Mutations in a nanobody designed against a transposase

The target is a transposase from Pseudomonadota, or possibly one domain of it: MARPLRFEFAGALYHVTSRGDGREDIFCAVGDRRVFIDVLAGVWGRFNWIIHAYCLMTNHYHLLVEIPDGNLSKGMRELNGVYTQRFNRVYQRVGHVFQGR

The starting nanobody, numbered sequentially along its chain, is: QVQLQESGGGLEQPGGSLRLSCATSGVNFDDDFIGWYRQAPGKQRELVATFLRGDRTAYADFVEGRFTISRDNAKNTVYLQMNGLRPEDTAVYYCHALELRPDRGEAVNYWGQGTQVTVSS

Predicted structure:
Amino acid sequence: MARPLRFEFAGALYHVTSRGDGREDIFCAVGDRRVFIDVLAGVWGRFNWIIHAYCLMTNHYHLLVEIPDGNLSKGMRELNGVYTQRFNRVYQRVGHVFQGR
Amino acid sequence: QVQLQESGGGLEQPGGSLRLSCATSGVNFDDDFIGWYRQAPGKQRELVATFLRGDRTAYADFVEGRFTISRDNAKNTVYLQMNGLRPEDTAVYYCHALELRPDRGEAVNYWGQGTQVTVSS
Repeated sequence: MARPLRFEFAGALYHVTSRGDGREDIFCAVGDRRVFIDVLAGVWGRFNWIIHAYCLMTNHYHLLVEIPDGNLSKGMRELNGVYTQRFNRVYQRVGHVFQGR
Repeated sequence: QVQLQESGGGLEQPGGSLRLSCATSGVNFDDDFIGWYRQAPGKQRELVATFLRGDRTAYADFVEGRFTISRDNAKNTVYLQMNGLRPEDTAVYYCHALELRPDRGEAVNYWGQGTQVTVSS
């Protein structure tokens, strides 16, 4: 039996929030949170994040993530951008979903 | 009660190959994301390769087409075929499972014990 592993974790944890533009809902139906989770997993796989926790509210979300490669802004742009494309396709709209960025 | 057990590590020459195995129990291959991380001494751990939903996969940029993740669902086993090994691939390789639960807002990370891969310089 191998020794129990200890992960000495020096990387910073980031508490990240994104909010709907004009405080509009970003999750309108039950399936929207699953779509978001699928997009988040893609970002995780692409940007070498470690996801510790998340909270998916109605008009914003929170993430607790570790970002060893210093690519928080790029990953967030991908996450919000891809989710926006999916959201706009589902609800037949154009424009941004999230405030800022 | 997720359990992950790695095997297949060892010492290799540059350009050589290794195949890592991860025996799993308690993993839901339809809902969970399973793959491989590595950690070199004094460095942060980093994702190497993982399955995503719908038979999709993701690879770190440093893999550069040299590694291939695969799985055998009948054996509950995930593999990492590592070709073209380089000294900078020297690390402990961990099997990893990520459980994302859309209705509960929880992320759970499961880690194996690790298997050492050493590529001589």

All structures here are computed, and every gain, loss or lack of change in binding is likewise an estimate rather than a measurement.

The first mutation is glycine in place of Ala107, in the binder's CDR3, and predicted binding is essentially unchanged. Alanine packs against target Ile51 and His52, whereas glycine, having no side chain, forms a backbone hydrogen bond with target Tyr54. The binder shifts, and its Gly105 gives up a bond to that same tyrosine, so one contact largely seems to replace another. The starting nanobody remains the parent sequence.

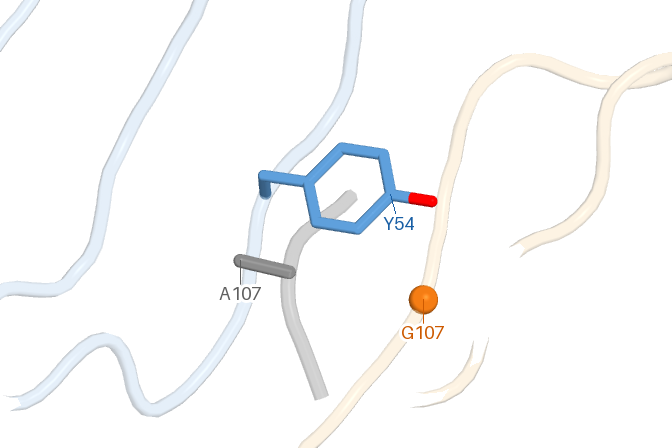
Glycine in place of Ala107 near target Tyr54, with the old binder laid onto the new pose; old side chains are gray, new ones orange and target residues blue. The close-ups each come from a single predicted structure, whose polar contacts are dashed; the text follows the consensus of the predictions, so the two can differ.

With tyrosine in place of Phe33, in CDR1, predicted binding is enhanced. Both rings pack against Ala41 and Trp44 on a target helix, and the variant adds a contact between binder Pro102 and target Arg34. Tyrosine preserves the aromatic surface while offering a hydroxyl, which may suit the polar edge of this patch. Tyr33 is carried forward.

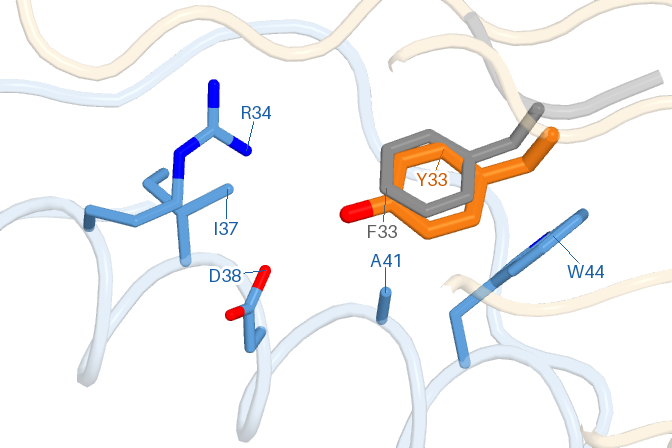
Tyrosine in place of Phe33, with target Arg34, Ile37, Asp38, Ala41 and Trp44.

The variant with arginine in place of Glu106, in CDR3, is predicted to be a better binder than the parent sequence. Either side chain only grazes target His52, Ala53 and Tyr54, so the contacts do not explain the gain. Reversing the charge could act at longer range or alter the shape the loop prefers. Arg106 joins Tyr33 in the parent sequence.

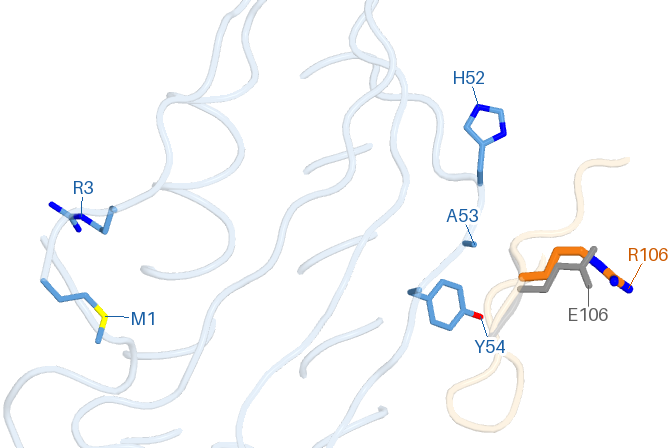
Arginine in place of Glu106, with target Met1, Arg3, His52, Ala53 and Tyr54.

Glycine in place of Ala107 is now tried in this new background, and the modelled variant binds far less favorably. In the parent sequence, alanine packs on target Ile51 and His52 and makes a backbone hydrogen bond with His52. With glycine, no reliable pose emerges. The added flexibility may unsettle that pairing, although the same mutation was harmless earlier. Alanine stays.

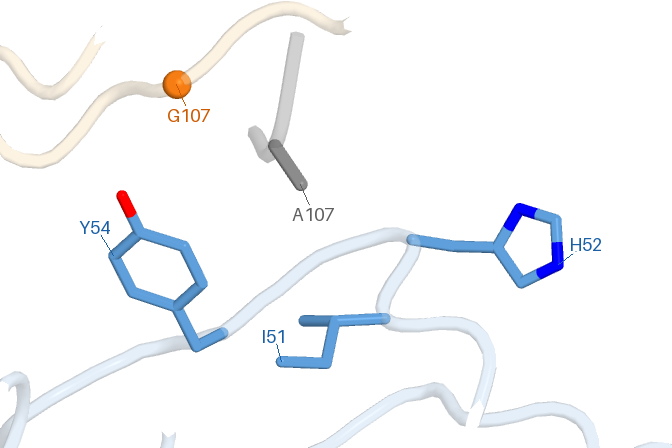
Glycine in place of Ala107, with the variant laid onto the earlier design's pose beside target Ile51, His52 and Tyr54.

The next variant combines glycine in place of Tyr33, methionine in place of Leu100 in CDR3, and glycine in place of Ala107. According to the prediction, these make the binder better at holding the target. Removing Tyr33 sacrifices its hydrogen bond to target Asp38 and most of its packing on Ala41 and Trp44. Leu100 had touched target Ile37, Ile51 and Tyr54, whereas Met100 lies along the helix against Ile37, Leu40, Ala41 and Trp44. The flexible, nonpolar methionine thus appears to take over the surface the ring vacates.

The pose also shifts: Gly107 pairs its backbone with target Tyr54, and binder Tyr37 gains contacts with target Trp49 and Ile50. No single mutation can be credited, but since Gly107 alone was very harmful in this parent sequence, its effect evidently depends on the accompanying changes. All three are carried forward.

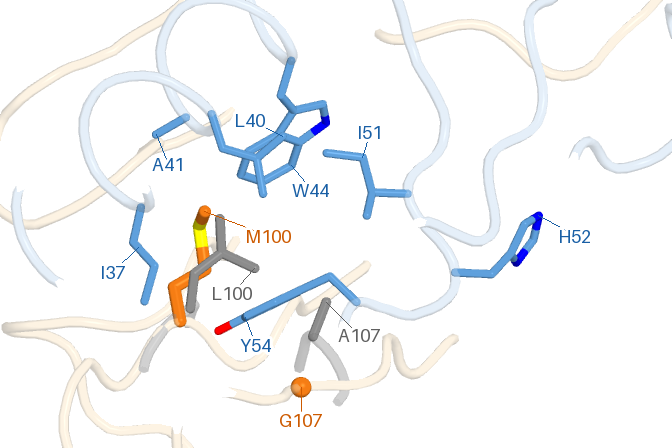
Methionine in place of Leu100 and glycine in place of Ala107, with target Ile37, Leu40, Ala41, Trp44, Ile51, His52 and Tyr54.

A variant with histidine in place of Gly33, methionine in place of Gly107 and threonine in place of Asn109, in CDR3, is predicted to be far less able to bind. No dependable pose is found. In the parent sequence, Gly107 bonds to the backbone of target Tyr54, and Asn109 makes hydrogen bonds with target Ile51 and His52. Crowding at the two glycine sites or loss of the asparagine amide could be responsible, and the variant cannot separate them. None is kept.

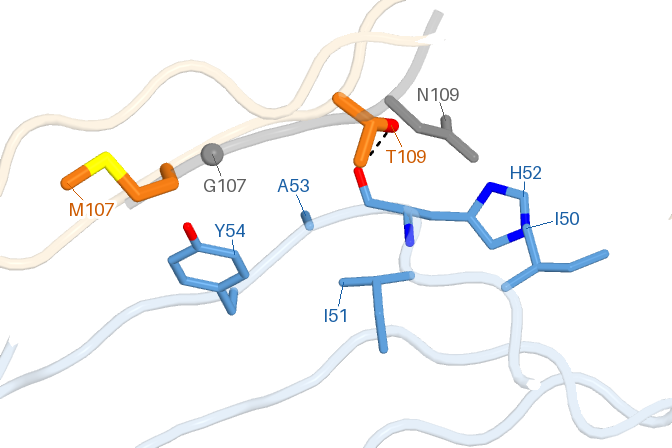
Threonine in place of Asn109 and methionine in place of Gly107, with target Ile50, Ile51, His52, Ala53 and Tyr54.

Tyrosine in place of Arg53, in CDR2, leaves predicted binding about the same. Arginine packs on target Ile37 and Ala41 and forms a salt bridge with Asp38. Tyrosine packs on target Arg34, Ile37 and Asp38, while binder Arg56 takes up a salt bridge to the aspartate, which may compensate. The parent sequence keeps Arg53.

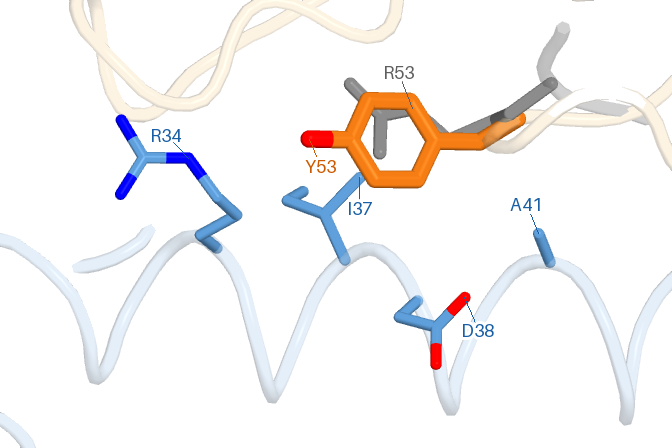
Tyrosine in place of Arg53, with target Arg34, Ile37, Asp38 and Ala41.

With tyrosine in place of Arg56, also in CDR2, computed binding is largely unaltered. The arginine's hydrogen bond to the backbone of target Asp38 disappears, and tyrosine finds no lasting contact. Binder Ala58 also leaves target Gly45. These contacts seem to contribute little, and the mutation is not adopted.

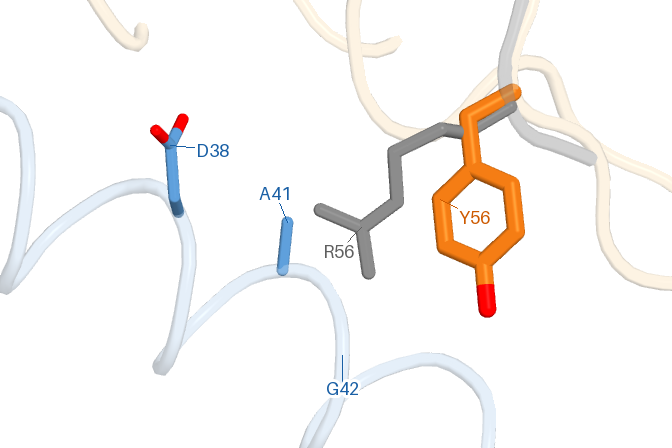
Tyrosine in place of Arg56, with target Asp38, Ala41 and Gly42.

The variant with asparagine in place of Gly33 is predicted to be a much worse binder than the parent sequence. Asparagine packs on target Trp44, which glycine hardly reaches, but binder Thr50 and Leu52 lose their hold on that ring, and Arg53 leaves target Ala41. Aromatic residues fitted here in the earlier pose. With Met100 now covering the patch, a polar side chain probably intrudes on its neighbors' packing. Glycine is retained.

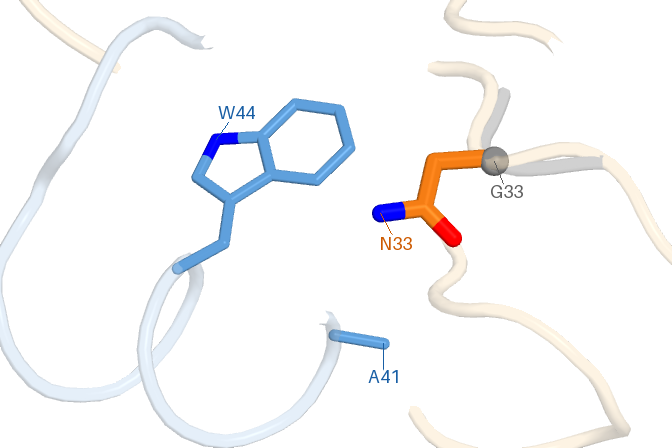
Asparagine in place of Gly33, with target Ala41 and Trp44.

In the modelled complex, the variant with arginine in place of Glu99, in CDR3, binds less favorably. Glu99 uses its backbone to hydrogen bond with target Tyr54, whereas arginine makes no steady contact. The adjacent Met100 slips from target Leu40 and Ala41 toward Tyr54, suggesting that position 99 helps set the loop's shape and aim the methionine. Glu99 stays.

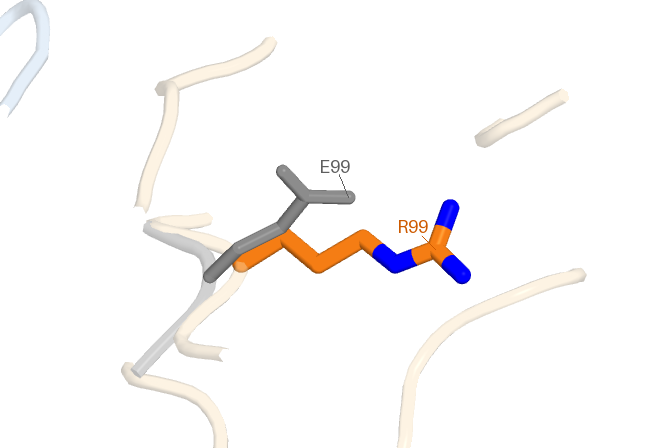
Arginine in place of Glu99, with no target residue close enough to be drawn.

According to the prediction, tyrosine in place of Leu52, in CDR2, makes the binder worse at holding the target. Leucine fits against target Ala41, Trp44 and Gly45. Tyrosine keeps the first two but loses Gly45, and binder Met100 loses target Leu40. The larger, rigid ring probably fits this stretch of helix less well, and a new salt bridge from binder Arg56 to target Asp38 does not make up the difference. Leucine is retained.

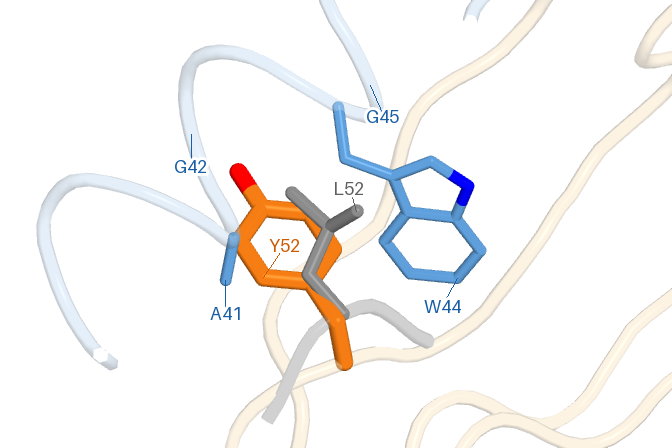
Tyrosine in place of Leu52, with target Ala41, Gly42, Trp44 and Gly45.

Aspartate in place of Gly107 is expected to leave the binder far less able to bind. The model yields no trustworthy pose. Glycine lies close enough to the target strand to pair with the backbone of Tyr54, and a charged side chain there would plausibly be both crowded and deprived of water. The parent sequence is unchanged.

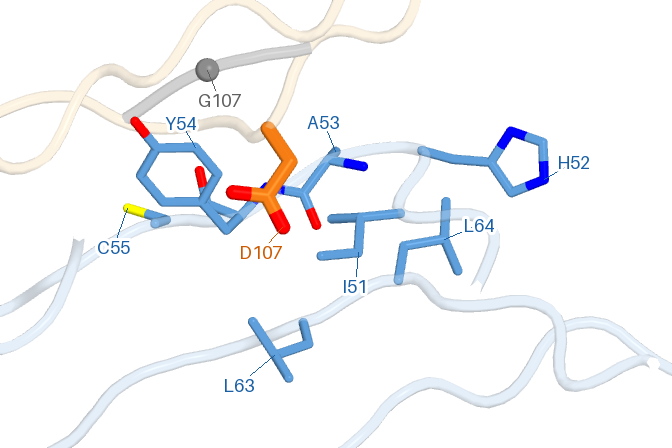
Aspartate in place of Gly107, with the variant laid onto the earlier design's pose beside target Ile51 through Cys55, Leu63 and Leu64.

Proline in place of Gly107 greatly weakens predicted binding. Its ring packs on target Ile51, His52 and Tyr54, but the backbone hydrogen bond from position 107 to Tyr54 is gone, and binder Tyr37 loses target Trp49 and Ile50. Proline has no amide hydrogen and restricts the backbone, so it is probably a poor partner for the strand, even though binder Arg101 and Gly105 gain bonds to target Tyr54. Glycine stays.

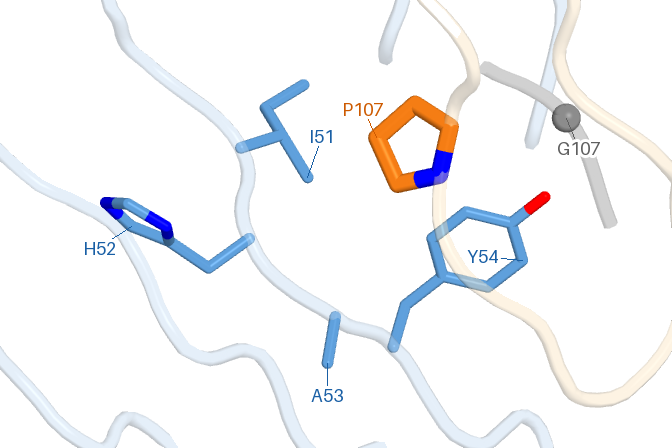
Proline in place of Gly107, with the old binder laid onto the new pose beside target Ile51, His52, Ala53 and Tyr54.

With serine in place of Val108, in CDR3, predicted binding is much as before. Both residues merely brush target His52 and Ala53, so exchanging a nonpolar side chain for a small polar one seems to matter little here. The parent sequence keeps valine.

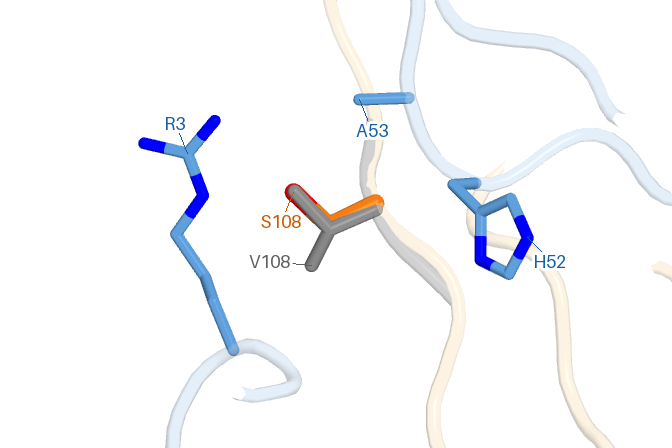
Serine in place of Val108, with target Arg3, His52 and Ala53.

The variant with aspartate in place of Asn28 in CDR1, proline in place of Arg101 in CDR3 and tyrosine in place of Val108 is predicted to be about as good a binder as the parent sequence. Position 28 makes no steady contact with either residue, and position 101 stays at the fringe. Tyr108 packs on target Ala53 and binder Asn109 adds packing on target Ile51, while binder Pro102 loses target Ile37. These small changes may cancel, and none is carried forward.

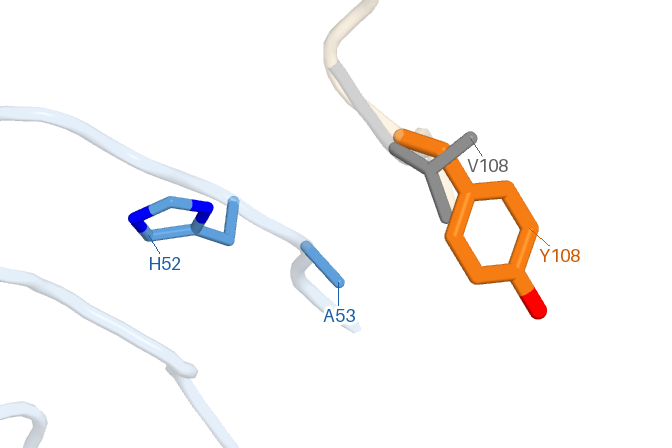
Tyrosine in place of Val108, with target His52 and Ala53.

Another variant has isoleucine in place of Arg56, methionine in place of Glu99 and tyrosine in place of Pro102, in CDR3, and in the model it binds far less favorably. Ile56 loses the hydrogen bond to target Asp38, while Met99 preserves the backbone bond to target Tyr54. Tyr102 keeps proline's contact with target Arg34 but not Ile37, and binder Met100 again leaves target Leu40. Since Arg56 was replaceable earlier, a disturbed CDR3 is a plausible cause, though no mutation is isolated. All three are set aside.

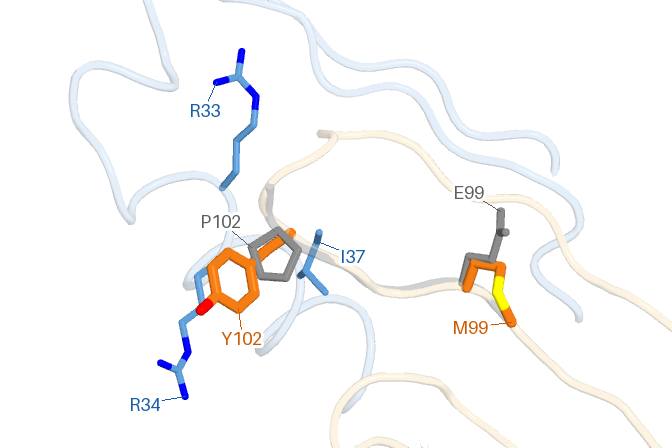
Tyrosine in place of Pro102 and methionine in place of Glu99, with target Arg33, Arg34 and Ile37.

The best design overall carries Gly33, Met100, Arg106 and Gly107. It is predicted to bind far better than the starting nanobody, with a confidently modelled interface, and its sequence is: QVQLQESGGGLEQPGGSLRLSCATSGVNFDDDGIGWYRQAPGKQRELVATFLRGDRTAYADFVEGRFTISRDNAKNTVYLQMNGLRPEDTAVYYCHALEMRPDRGRGVNYWGQGTQVTVSS

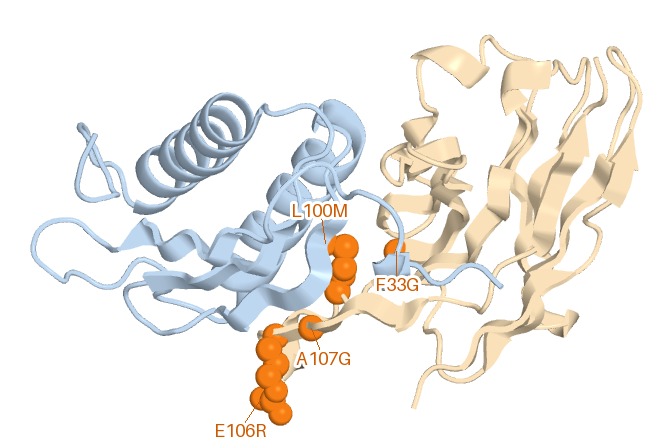
The whole final complex, with the target pale blue, the binder pale orange and side chains that differ from the start as orange spheres.

The predictions favor a binder that covers the target's helix and pairs with the adjoining strand. On the helix, target Trp44 is surrounded by binder Tyr37, Thr50, Leu52, His96, Leu98 and Met100. This patch suits aliphatic side chains, leucine at 52 and methionine at 100, with glycine at 33 apparently leaving them room. Arg53 supplies a salt bridge to target Asp38, though either it or Arg56 can be replaced singly. Along the strand, the favored arrangement has hydrogen bonds from binder Gly105, Gly107 and Asn109 to target Leu56, Tyr54 and His52 respectively. Arginine is preferred to glutamate at 106, where it finally packs on target Cys55, and position 108 is permissive.

In this pose, the predictions argue against asparagine at 33, tyrosine at 52, arginine at 99, and aspartate or proline at 107. They favor keeping Met100 seated against target Leu40, and adopting glycine at 107 together with Gly33 and Met100 rather than alone.